# Side-chain substitutions in a nanobody directed at a Nocardia phosphohydrolase

The site on this phosphohydrolase from Nocardia cyriacigeorgica poses a mixed chemical problem. Its largely helical surface sets leucine and valine among charged and polar residues, so a binder must cover hydrophobic groups while accommodating their water-loving neighbours. Nothing here was assayed: all structures and effects on binding are model predictions.

Target sequence: MAIRIASHYEVRDTEVVIAGLLHDSVEDHPTALAGARSGSPTSAALAALTERFGSRVADIVASVTNPAPDPARDRHEQYREHVITELERAPWARVVKLSDFTDNGVGILYATGPVLHKLATKYRPLTDVYRDLVLRADTPLAEHVKVHILEQLDLADQRFDAILAPR

Starting nanobody: QVQLVESGGGLVQAGGSLRLSCGASGTISSKALMGWYRQASGKQRELVASISSTGSTNYADSVKGRFTISRDNAKNTVYLQMNSLKPEDTAVYYCKAAGILRGEYVEYWGQGTQVTVSS

Backbone model:
């Protein structure tokens, strides 16, 4: 995750790399981060990150943190809407999330059984979303990095399509 | 080995339209990122529009709503439809193809085609 941001994406921005390391921390450990702070676990955890790492790191982490799902709505739609809404306005969060998506796409090669089809169903619609986001002028990556990411997305499509194919 | 050949440039009055074409020859991946760049006299070359193999596009703010990039992967050809042309669109327009070949980034440029918009 953070190694891909620093090495393969050639990102030198230390706060972005730190945000990459912390990208799941609020979602996975909100109470541990929050400590004795008041407010919701998510809000308190983000305040703790702000105190420890500064507002920019915390803002990037917040932009890639999934909201609590509305049980009345489809989970995959909510996830896609969150990705589109937050990442269109947050170029550095976009970089963090691209690295995370690549990790999940590689991890799908390990998955077996009923989880495999579910993950491919979740991720297949996102590759076009990420292509659009990568190509945006405000995506702060060198063109050769963007072209490498587009190739990775094309390979991910081939894998997802094979998983989702009948038989 | 790869050659990009632009066509369709010329002189047009303000408010007019032109359609640029860029044909690719040689061994270029159908997955290449294709784009149009322009360079006005005395200025730096700037991105006009780009299009991925799957149709994702990006436009410079100065051309949004007036220019449309498209591609035909079967013909290895990319197009730029330029409508509502303004004198500030006057430039040499270059086609670019960028891709990954054997794990390495490669890019190719055409020779350029002149577009001149008179007032």

Numbering runs sequentially along each chain, not by an antibody scheme. Cited residues numbered above 119 belong to the target, and all others to the nanobody. Each candidate is compared with its parent, the best design up to that point.

## 1. Asn58Ser/Tyr105Arg

In CDR2, Asn58 rests against target Leu135 and hydrogen-bonds to its backbone; in CDR3, Tyr105 contacts His144 and Val147. The pair is predicted to impair binding severely. No reliable complex emerges, and neither substitution can be singled out.

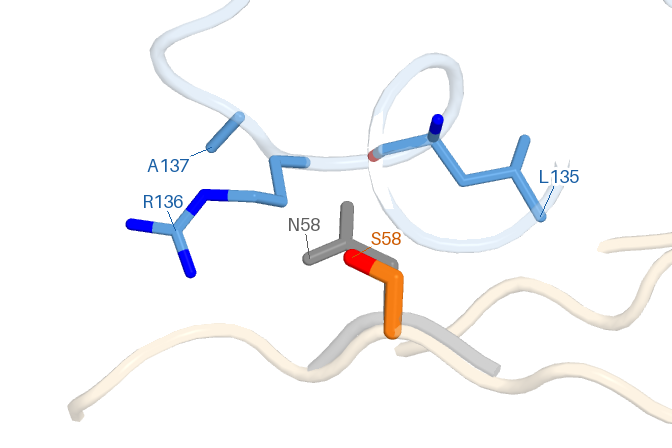
Asn58Ser overlaid on the parent's pose near target Leu135, with the old side chain gray, the new one orange and target residues blue. These views use one predicted model apiece and draw its polar contacts as dashes; the discussion ignores those that don't recur across predictions.

## 2. Tyr105Phe

This substitution removes the hydroxyl from the ring lying against target His144 and Val147. Binding is predicted to suffer. Phenylalanine keeps both contacts, so they do not explain the loss; a more polar ring may suit this spot.

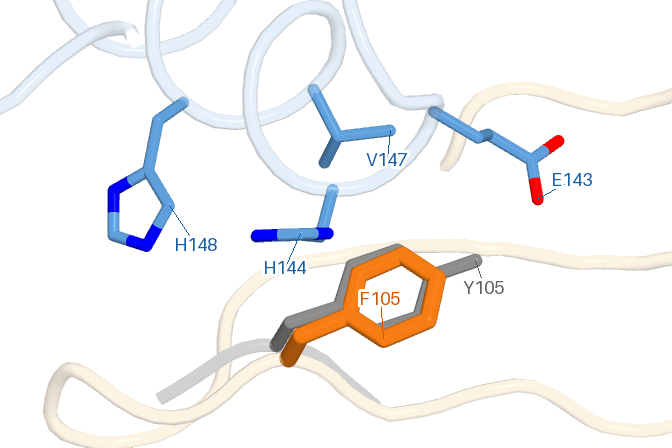
Tyr105Phe with target Glu143, His144, Val147 and His148.

## 3. Ser56Leu

Ser56 in CDR2 touches target Arg131 and Asp132, hydrogen-bonding to the latter. Leucine is predicted to impair binding greatly. The model finds no dependable pose, plausibly because a hydrocarbon side chain crowds these charges without offering a hydrogen bond.

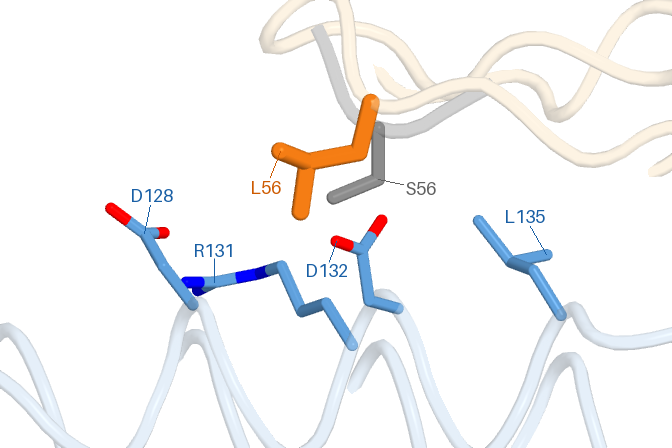
Ser56Leu with target Asp128, Arg131, Asp132 and Leu135.

## 4. Gly99Pro

Gly99 in CDR3 only grazes target Val147. Predicted binding falls sharply with proline, and no convincing complex forms. The loop may need a backbone conformation or a close fit that proline's ring prevents.

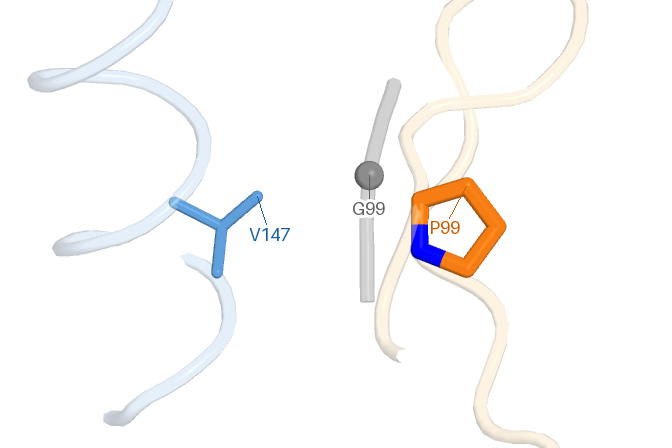
Gly99Pro beside target Val147.

## 5. Ser52Ile

Ser52 in CDR2 makes marginal contact with target Arg131 and Leu135. Isoleucine is predicted to leave binding essentially unchanged. It packs against Arg131 and Leu150, but the nanobody loses Leu33's contact with Leu150, Ser56's with Arg131, and Thr54's hydrogen bond to Arg131. Gains and losses appear to cancel.

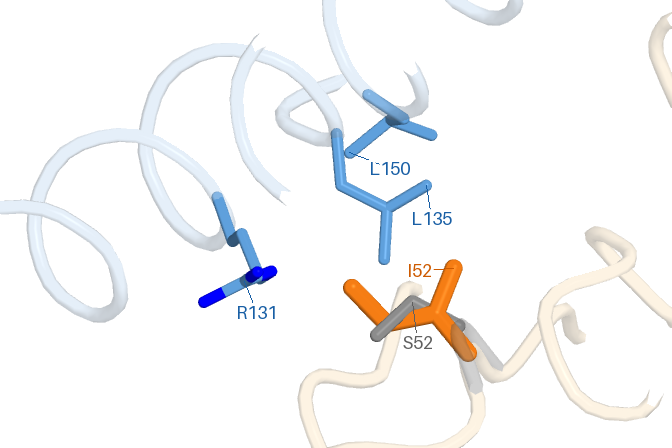
Ser52Ile with target Arg131, Leu135 and Leu150.

## 6. Ser56Asn

The serine that contacts target Arg131 and hydrogen-bonds to Asp132 becomes an amide. This is predicted to improve binding, and the candidate becomes the parent. Asparagine retains the hydrogen bond and the Arg131 contact while packing less on Asp132. No added contact explains the gain, though the longer side chain may bond with better geometry.

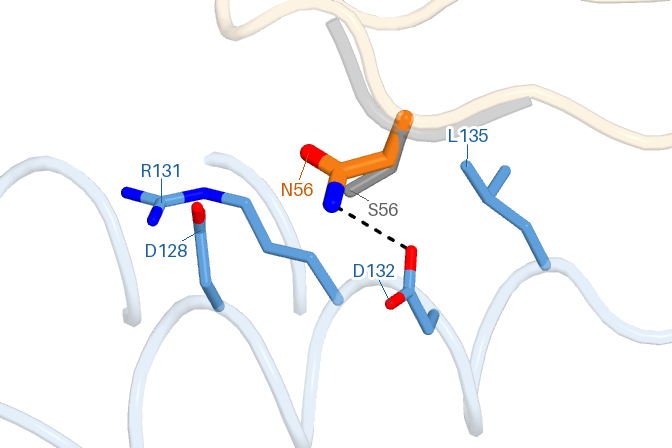
Ser56Asn with target Asp128, Arg131, Asp132 and Leu135.

## 7. Ser52Tyr/Ile100Tyr

Ser52 just brushes target Leu135, while Ile100 in CDR3 lies against Val147, His148 and Glu151. Together the tyrosines are predicted to improve binding, and both are carried forward with Asn56.

Tyr52 contacts Arg131, Leu150 and Asp154 and hydrogen-bonds to Asp154. Tyr100 keeps isoleucine's contacts, adds a hydrogen bond to the His144 backbone, and bonds through its own backbone to Glu151. Thr54 loses its hydrogen bond to Arg131. Rings with polar tips probably suit this mixed surface, although their separate contributions are unresolved.

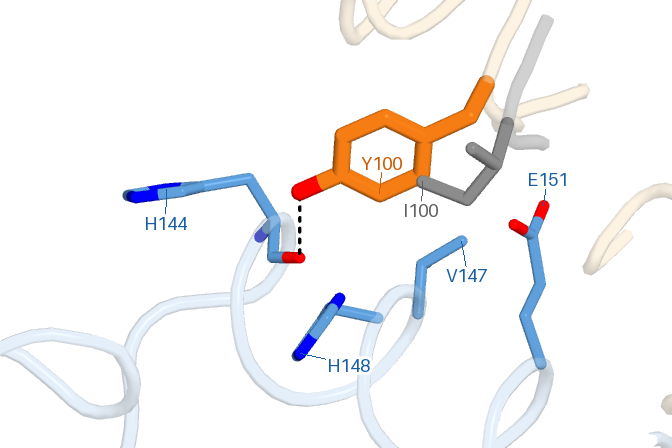
Ile100Tyr with target His144, Val147, His148 and Glu151.

## 8. Asn58Phe/Tyr100Gln

Asn58 bonds to the backbone of target Leu135, and Tyr100 spans His144, Val147, His148 and Glu151. Replacing both is predicted to impair binding. The nanobody docks differently: Phe58 meets Leu135, Glu143, Lys146, Val147 and Leu150, while Gln100 touches Gln158. The new hydrophobic packing apparently fails to offset the lost hydrogen bonds and ring contacts.

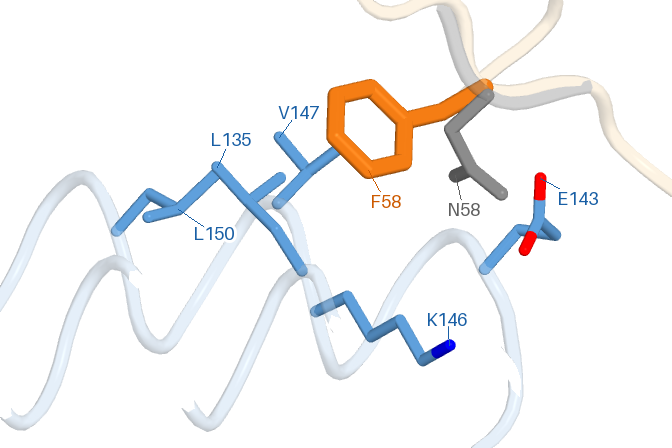
Asn58Phe, with the parent overlaid on the candidate's pose, near target Leu135, Glu143, Lys146, Val147 and Leu150.

## 9. Tyr52Pro

Tyr52 contacts target Arg131 and Leu150 and hydrogen-bonds to Asp154. With proline, the model predicts weaker binding. Pro52 touches only Leu135, presumably being too short to reach tyrosine's partners.

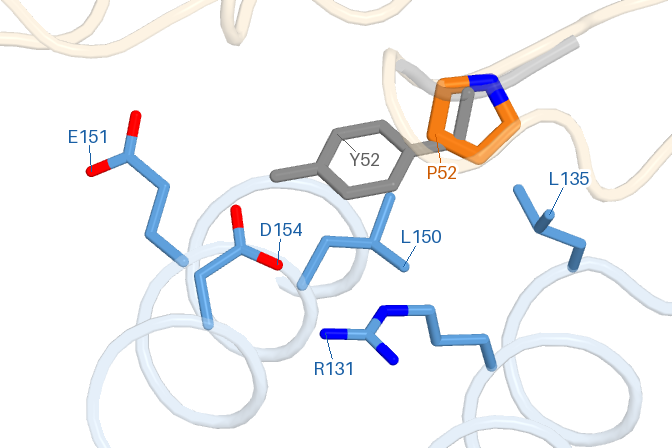
Tyr52Pro with target Arg131, Leu135, Leu150 and Asp154.

## 10. Tyr52Phe

Here the ring against target Arg131 and Leu150 remains, but the hydroxyl bonded to Asp154 goes. The change is predicted to impair binding drastically, leaving no credible pose. A lost bond alone seems insufficient, since proline also lacks it and fares less poorly. A large nonpolar ring may additionally shield the carboxylate from water.

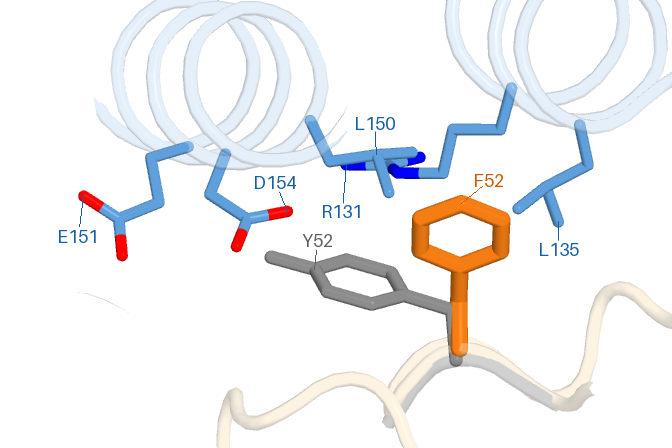
Tyr52Phe overlaid on the parent's pose near target Arg131, Leu150 and Asp154.

## 11. Asn58Ser

Asn58, which touches target Leu135 and bonds to its backbone, is shortened on its own. Predicted binding is about the same, and the parent is retained. Serine reproduces both interactions. This suggests that Arg105 drove the loss in candidate 1, although the parent has since changed.

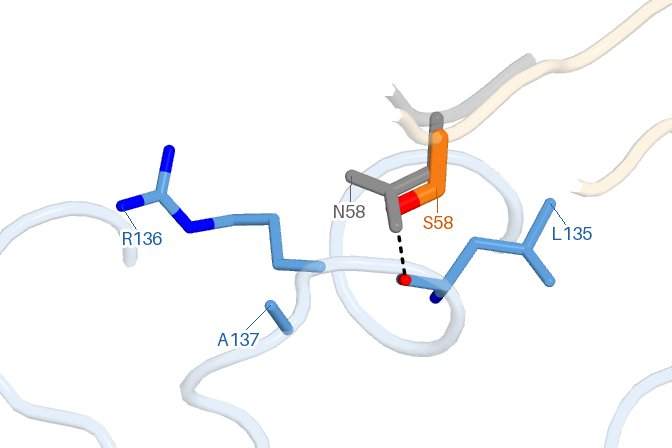
Asn58Ser with target Leu135, Arg136 and Ala137.

## 12. Ala98Val/Gly99Arg

In CDR3, Ala98 lightly touches target Glu143 and Val147, and Gly99 skims Val147 and Glu151. Enlarging both is predicted to impair binding heavily. No trustworthy complex results; there may be too little room for one or both side chains.

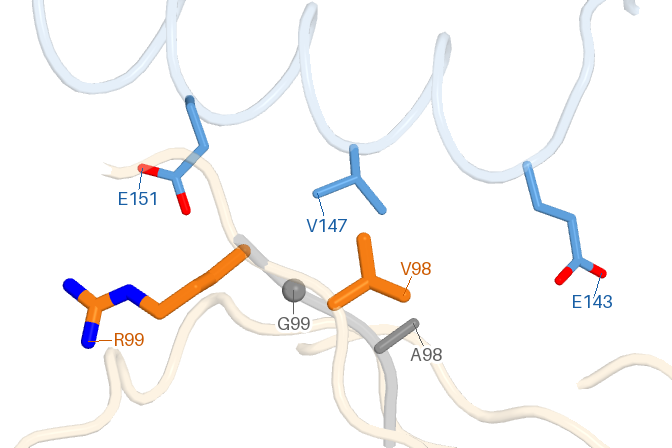
Ala98Val/Gly99Arg with target Glu143, Val147 and Glu151.

## 13. Tyr100Trp/Tyr105Gly

Both tyrosines contact target Val147 and His144, with Tyr100 also reaching His148 and Glu151. A large loss of binding is predicted, and the pose is unresolved. Tryptophan lacks the hydroxyl and glycine removes a whole ring, so either could be responsible.

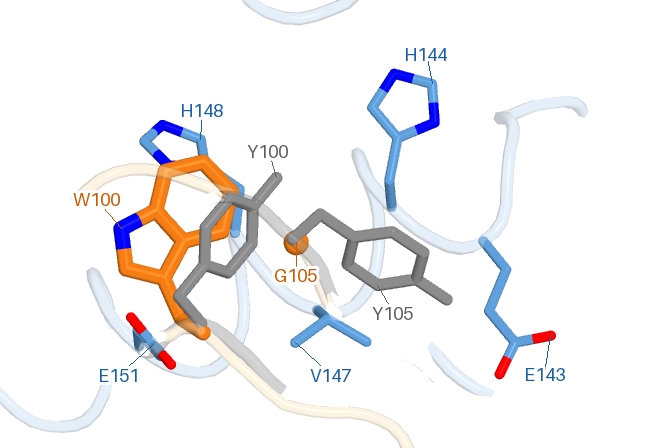
Tyr100Trp/Tyr105Gly overlaid on the parent's pose near target His144, Val147, His148 and Glu151.

## 14. Tyr52Asn/Tyr105Lys

Tyr52 links target Arg131, Leu150 and Asp154, while Tyr105 covers His144 and Val147. These replacements are predicted to impair binding profoundly. No reliable pose is found, perhaps because aromatic packing disappears from two loops at once.

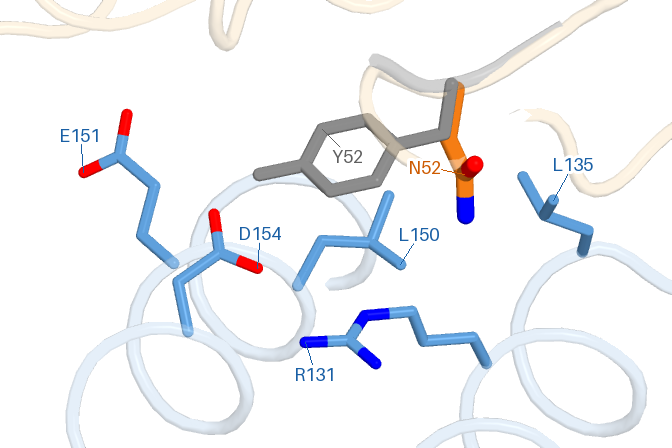
Tyr52Asn overlaid on the parent's pose near target Arg131, Leu150 and Asp154.

## 15. Tyr52Ser/Asn56Ser

Tyr52 and Asn56, hydrogen-bonded to target Asp154 and Asp132 respectively, revert to serine. The reversion is predicted to impair binding. Ser56 preserves asparagine's contacts, but Ser52 scarcely reaches Arg131, Leu135 or Leu150. Hydrogen bonds gained from Ser53 to Asp154 and from Thr54 to Arg131 apparently do not compensate. Tyr100 alone therefore does not reproduce the parent's advantage.

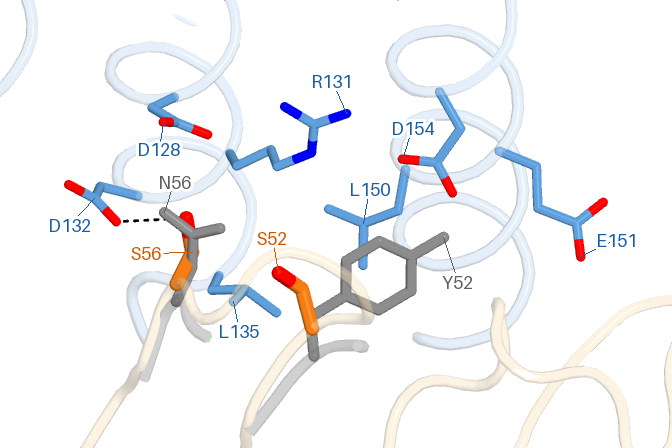
Tyr52Ser/Asn56Ser with target Arg131, Asp132, Leu135, Leu150 and Asp154.

## 16. Tyr52Trp/Lys96Glu

Tyr52 contacts target Arg131, Leu150 and Asp154, and Lys96 in CDR3 forms a salt bridge with Glu143. Predicted binding deteriorates steeply, with no dependable complex. Glutamate could repel Glu143, which already lies near the nanobody's Glu107, and tryptophan may fit poorly; the two effects cannot be separated.

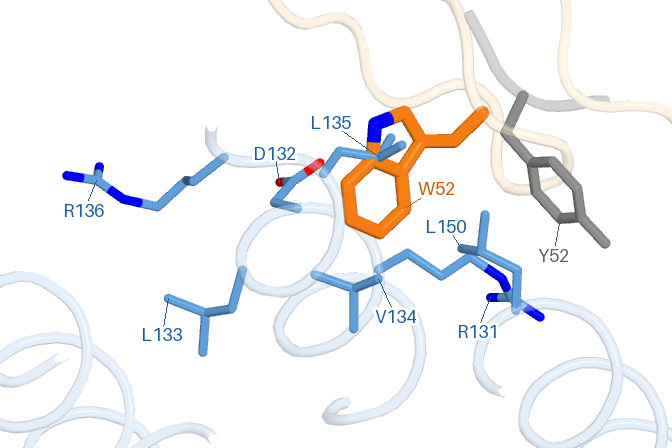
Tyr52Trp overlaid on the parent's pose near target Arg131, Asp132, Leu135 and Leu150.

## The resulting design

The best design is candidate 7, carrying Ser52Tyr/Ser56Asn/Ile100Tyr. It is predicted to bind far better than the starting nanobody, although its modelled interface is only moderately certain.

Final nanobody: QVQLVESGGGLVQAGGSLRLSCGASGTISSKALMGWYRQASGKQRELVASIYSTGNTNYADSVKGRFTISRDNAKNTVYLQMNSLKPEDTAVYYCKAAGYLRGEYVEYWGQGTQVTVSS

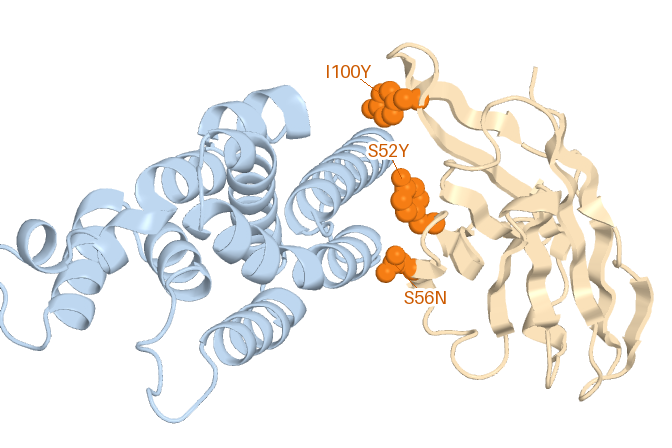
The final complex, with the target pale blue, the nanobody pale orange and the substituted side chains as orange spheres.

## What this target asks of a binder

The predictions favor hydrophobic packing combined with well-placed hydrogen bonds. Nanobody Leu33 in CDR1 covers target Leu135, Val147 and Leu150. Tyrosine is preferred at 52, where it reaches Asp154, and at 105, against His144 and Val147. Tyr100 adds packing and hydrogen bonds along the same helix, though its benefit is never isolated.

Small polar residues suit CDR2: asparagine at 56 for Asp132, and asparagine or serine at 58 for the Leu135 backbone. Target Glu143 is met by Lys96 and by a hydrogen bond from framework Tyr37.

The predictions disfavor phenylalanine at 52 or 105, leucine at 56, and proline at 52 or 99. Paired substitutions also argue, less directly, against bulk at 98 and 99, basic residues or glycine at 105, and an acid at 96.